Interviewer: The target is a RusA-like resolvase from unclassified Caudoviricetes.

Target sequence: MARAGASARAGAPVVPVRSEDPSGEELSSMLGTLRAAREELPLVDYFCIHPSDWDGTRLSLNDRLHFRANADRTKFWRELSGILGRRIRARLSRGRVEVVYRFPDERRREVSNLQSTSKAILDGIVDAGIYPDDDDRHMIGPENLRDPVNGPHRVTVLLYGVP

Starting minibinder: MKRFDLEEIFREELEEFREVLESGRYRLVEAKYNPSAGLFFLLKNKETGSESLFALPKPKSKEEARRILEEFKERYRR

Designer: All structures and binding effects here are predictions from scored computer models, not measurements.

Interviewer: What does the first round's replacement, binder Ser52→Gly, do?

Designer: Predicted affinity falls sharply. The serine, on the binder's third strand, rests against target Cys48, and with glycine the binder cannot be placed reliably. This strand pairs with a target strand, and glycine's flexibility may undermine that pairing.

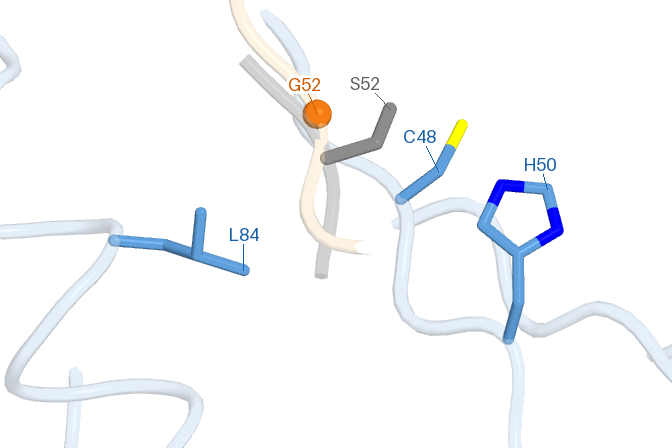
Binder Ser52→Gly near target Cys48, His50 and Leu84, with the old side chain gray, the new orange and target residues blue. The close-ups each come from a single predicted structure, whose polar contacts are dashed; a bond that most other predictions lack is treated as absent in the text.

Interviewer: And Pro57→Ile, in the loop after that strand?

Designer: It is predicted to weaken binding. Proline only grazes the target's Ser52, and the variant has no dependable docked arrangement. So faint a contact hardly explains the loss.

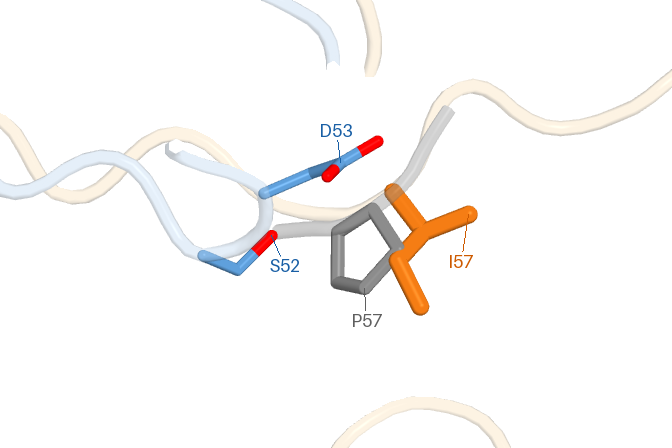
Pro57→Ile beside target Ser52 and Asp53.

Interviewer: How does binder Thr48→Asp fare?

Designer: Predicted binding is reduced. This loop threonine lies against target Tyr46 and hydrogen-bonds to it, while aspartate leaves the binder's placement uncertain. A charge may be less welcome beside that aromatic ring.

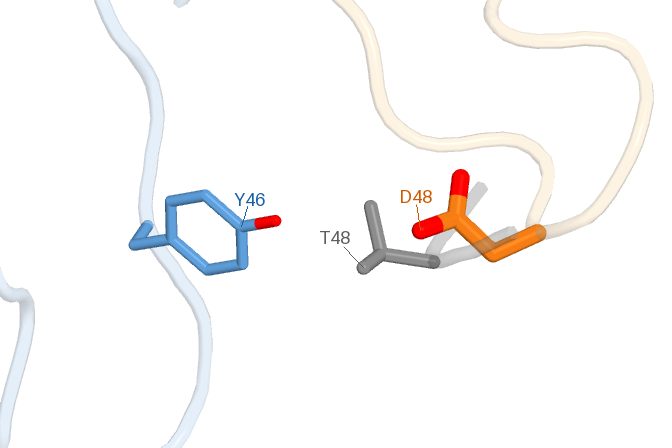
Thr48→Asp next to target Tyr46.

Interviewer: What about Asn34→Leu, on the binder's first strand?

Designer: Predicted binding is essentially unchanged, so the starting design remains the parent sequence. A hydrogen bond to target Glu79 gives way to glancing contacts with Leu80 and Ile83 on the same helix, perhaps an even trade.

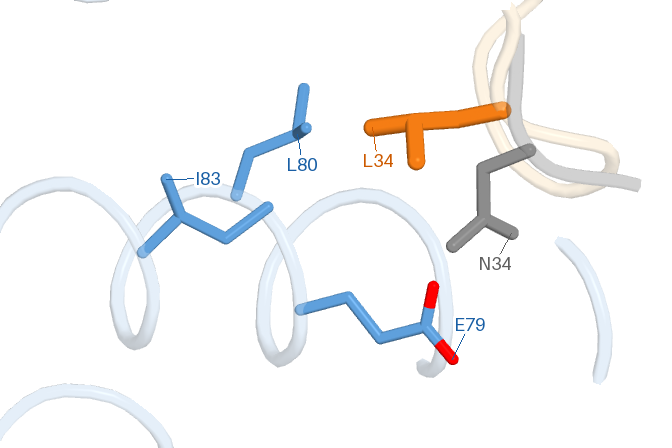
Asn34→Leu with target Glu79, Leu80 and Ile83.

Interviewer: On its second strand, what comes of Phe40→Tyr?

Designer: Predicted affinity rises, and this becomes the parent sequence. Either ring covers target Leu80 and Ile83. Elsewhere, binder Asn34 settles against target Glu79, and binder Ser50 switches its hydrogen bond from target Asp45 to Tyr46. The added hydroxyl has no evident partner, so the benefit may be indirect.

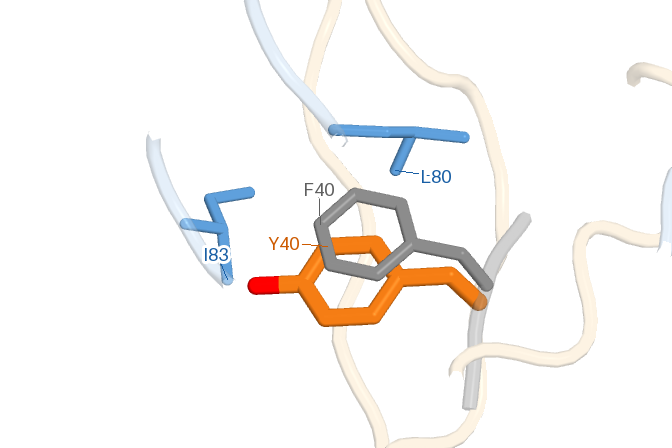
Phe40→Tyr against target Leu80 and Ile83.

Interviewer: With Tyr40 carried forward, what does binder Leu53→Phe do?

Designer: It is inferior by the score. Both residues make third-strand backbone hydrogen bonds to target Cys48 and His50, and both side chains meet target Leu80, Ile83 and Leu84. The larger ring may fit that hydrophobic patch less comfortably, since binder Asn34 and Ser36 lose packing against target Glu79.

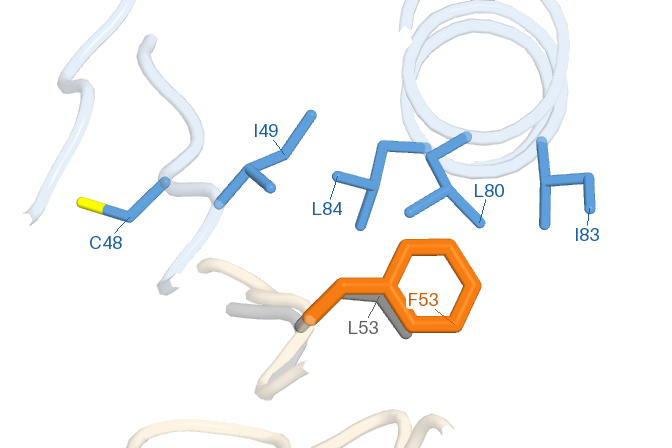
Leu53→Phe among target Cys48, Ile49, Leu80, Ile83 and Leu84.

Interviewer: And Glu16→Arg, in the binder's first helix?

Designer: Predicted affinity holds about level, and the parent sequence stays. Glutamate forms a salt bridge with target Arg102 and touches target Pro152, whereas arginine finds no lasting partner. That suggests the bridge is dispensable.

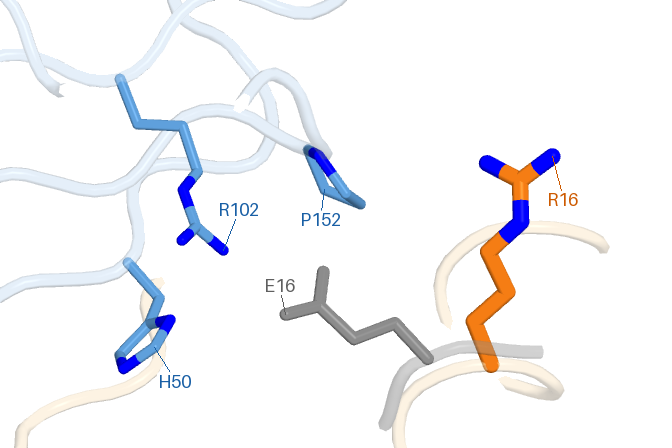
Glu16→Arg near target His50, Arg102 and Pro152.

Interviewer: What happens with binder Glu13→Asn?

Designer: Predicted binding is reduced. This loop position goes from brushing target Ser52 to sitting against it, but binder Glu16 loses target Pro152, and binder Leu42 loses target Leu84. The closer local contact may come at the expense of fit elsewhere.

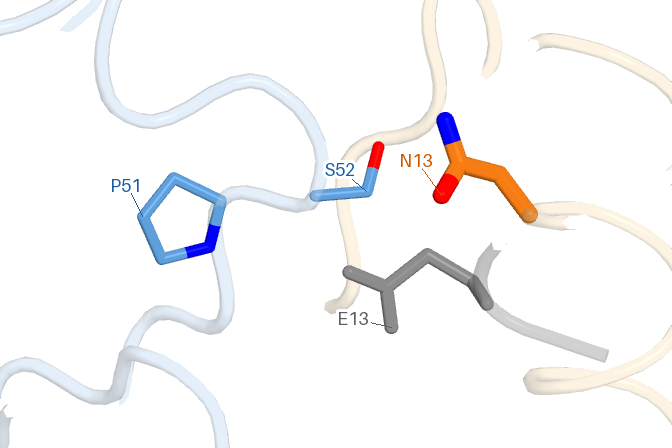
Glu13→Asn beside target Pro51 and Ser52.

Interviewer: How does the round with binder Leu53→Glu go?

Designer: It is far inferior by the score. Leucine's strand pairing and hydrophobic contacts give way to a complex with no trustworthy arrangement. Burying a carboxylate against target Leu80, Ile83 and Leu84 would strip away its water without supplying a compensating charge, a likely cause.

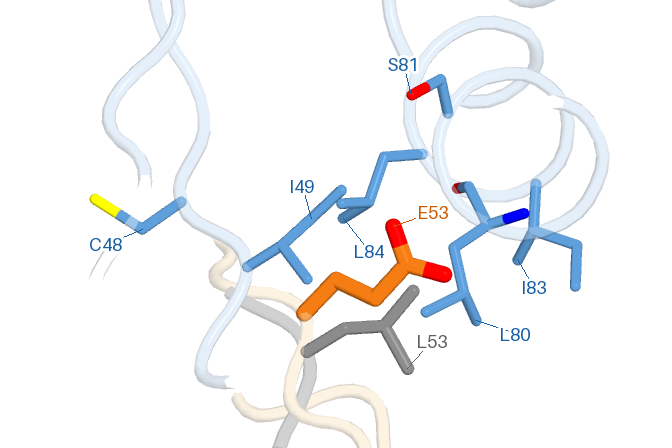
Leu53→Glu, overlaid on the earlier design's pose, among target Cys48, Leu80, Ile83 and Leu84.

Interviewer: What about binder Thr48→Trp?

Designer: Predicted affinity falls. In this parent sequence threonine only skims target Tyr46, and tryptophan does no more despite its size. Packing against target Glu79 and Pro152 is lost elsewhere, so the bulk may shift the binder without adding useful contact.

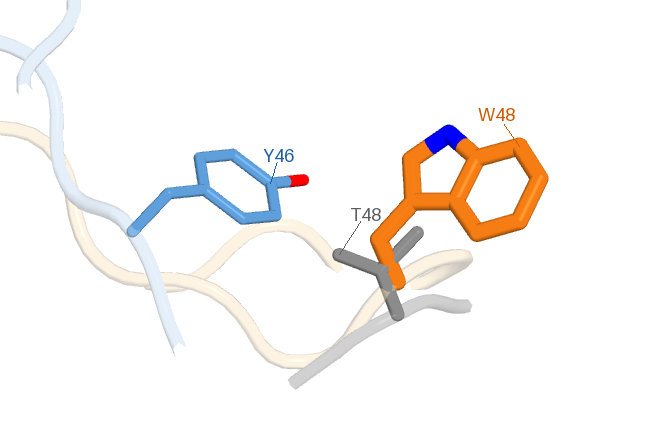
Thr48→Trp alongside target Tyr46.

Interviewer: And Phe54→Val, on the binder's third strand?

Designer: That is predicted to weaken binding. Both side chains contact target His50, but a broad aromatic ring probably covers the histidine better than a small branched group can.

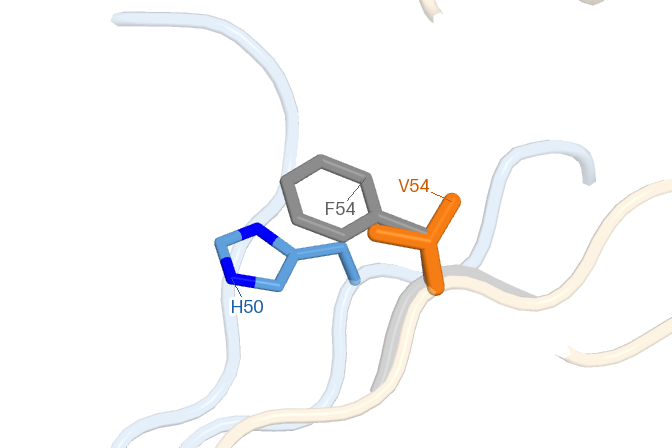
Phe54→Val against target His50.

Interviewer: One position along, what does Ala55→Val do?

Designer: Predicted binding is improved, and Val55 joins Tyr40 in the parent sequence. Valine keeps the backbone pairing with target His50 and Ser52 and the contact with target Phe76, though an additional hydrogen bond to that serine goes. It plausibly fills the space by Phe76 more fully, and its branched shape suits a strand.

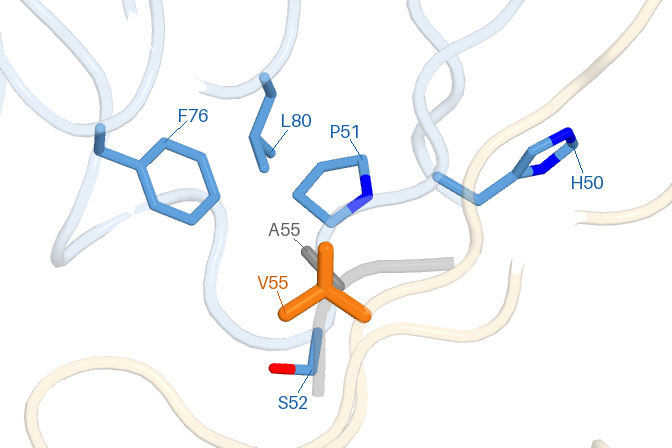
Ala55→Val with target His50, Ser52, Phe76 and Leu80.

Interviewer: What follows from Val55→His at the same site?

Designer: Predicted affinity falls, so valine stays. Histidine still touches target Phe76 and adds hydrogen bonds to target Ser52, but binder Thr48 loses target Tyr46, and binder Ser50 its bond to target Asp45. The new bonds may not repay the cost of putting a larger, polar ring in a hydrophobic spot.

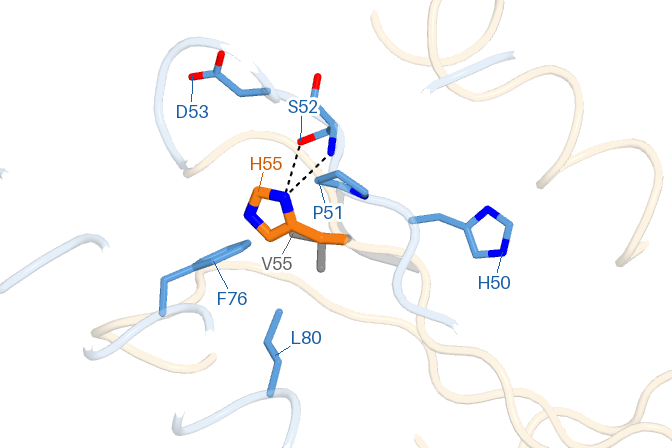
Val55→His near target His50, Ser52, Phe76 and Leu80.

Interviewer: How does the binder's Ser52→His compare?

Designer: It is superior by the score and enters the parent sequence. Histidine retains serine's contact with target Cys48 and also reaches target His50, both touching and hydrogen-bonding to it. That extra grip across the paired strands probably helps, although contacts also shift elsewhere, with binder Val29 now meeting target Arg87.

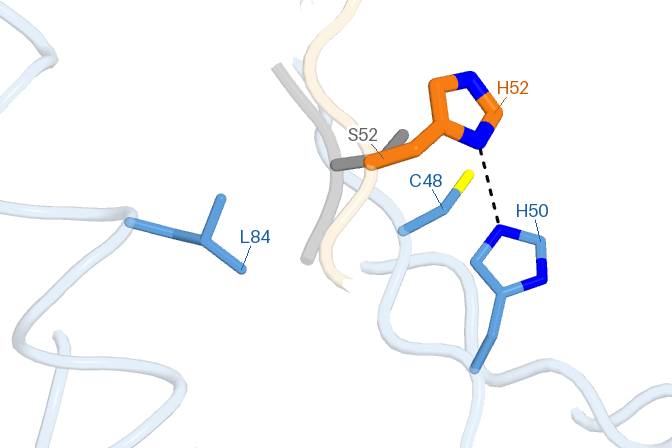
Binder Ser52→His with target Cys48, His50 and Leu84.

Interviewer: With His52 in place, what about binder Glu13→Ile?

Designer: Predicted binding is reduced. Glutamate's light touch on target Ser52 disappears, as does the contact between binder Val55 and target Leu80. Asparagine also scores below glutamate here, but the local contacts don't explain the preference.

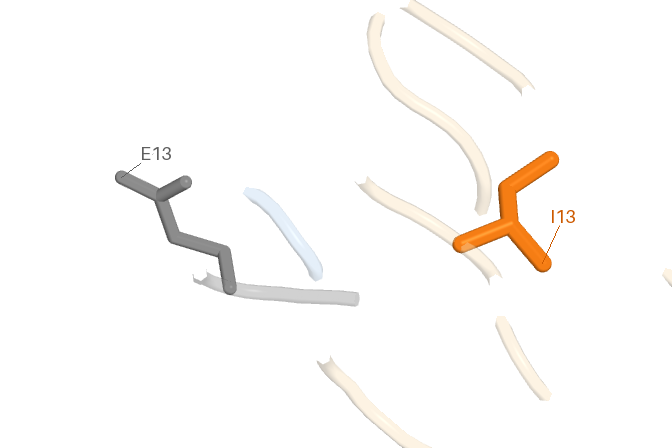
Glu13→Ile, with the old binder overlaid on the new pose and no target residue near enough to draw.

Interviewer: And binder Glu16→Val?

Designer: This replacement is predicted to weaken binding. It exchanges the salt bridge to target Arg102 for contact with target Pro152. Since arginine loses that bridge without a penalty, valine's poor fit in helices is a likelier reason.

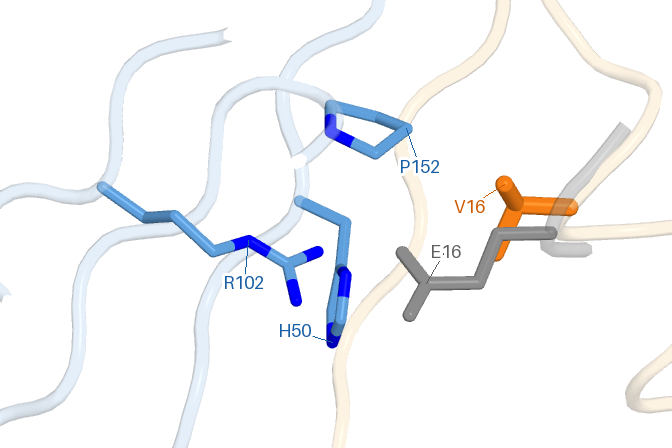
Glu16→Val near target His50, Arg102 and Pro152.

Interviewer: What does binder Pro57→Gln give?

Designer: Predicted affinity is about the same, so proline stays. Where proline simply leans on target Ser52, glutamine hydrogen-bonds to target Ser52 and Asp53 and reaches target Phe76. The cost of ordering and dehydrating a flexible polar residue may cancel those gains.

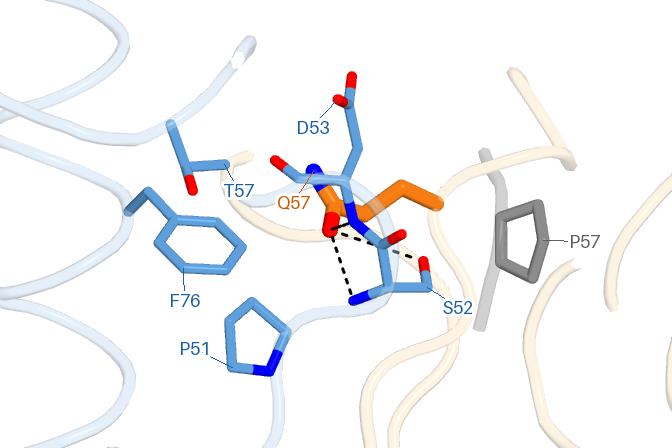
Pro57→Gln among target Ser52, Asp53 and Phe76.

Interviewer: And its loop neighbour, Leu56→Met?

Designer: Predicted binding is effectively unchanged, and leucine is retained. Either residue hydrogen-bonds to target Ser52 through its backbone, which may be why this side-chain swap matters little.

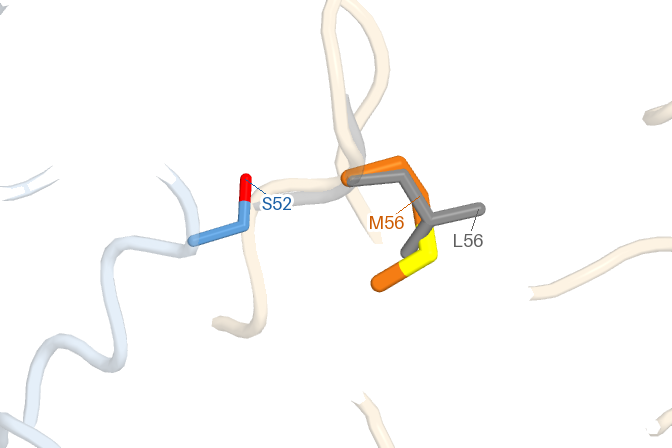
Leu56→Met beside target Ser52.

Interviewer: Which design ranks highest overall?

Designer: The one carrying Phe40→Tyr + Ser52→His + Ala55→Val. It is far superior to the start by the score, and its interface is modelled with confidence.

Its sequence: MKRFDLEEIFREELEEFREVLESGRYRLVEAKYNPSAGLYFLLKNKETGSEHLFVLPKPKSKEEARRILEEFKERYRR

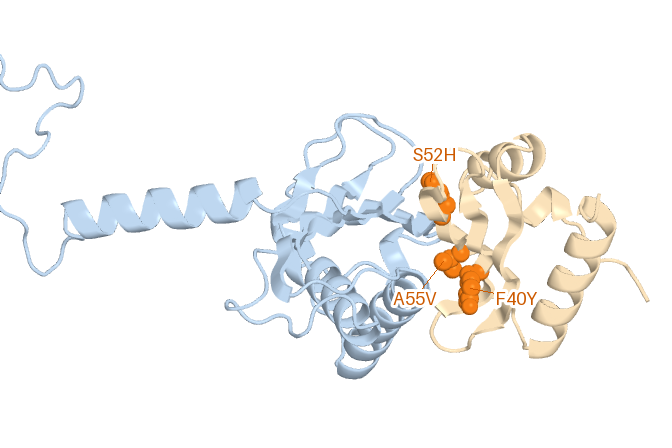
The final complex, with the target pale blue, the binder pale orange, and the Tyr40, His52 and Val55 side chains as orange spheres.

Interviewer: So what does this target want from a binder?

Designer: The predictions favor a strand whose backbone pairs with target Cys48, His50 and Ser52, with well-fitted side chains on both faces. On one face, moderately sized hydrophobic residues, binder Leu53 and Val55, meet the target helix at Phe76, Leu80 and Leu84, while binder Tyr40 covers target Ile83 from the adjacent strand. On the other face, the rings of binder His52 and Phe54 engage target His50.

In the binder, the predictions most strongly disfavor glycine at 52 and a negative charge at 53. They also argue against phenylalanine at 53, histidine at 55, valine at 54 or 16, and isoleucine at 57, and they prefer Thr48 and Glu13 to the alternatives tried. Extra hydrogen bonds alone do not ensure stronger predicted binding.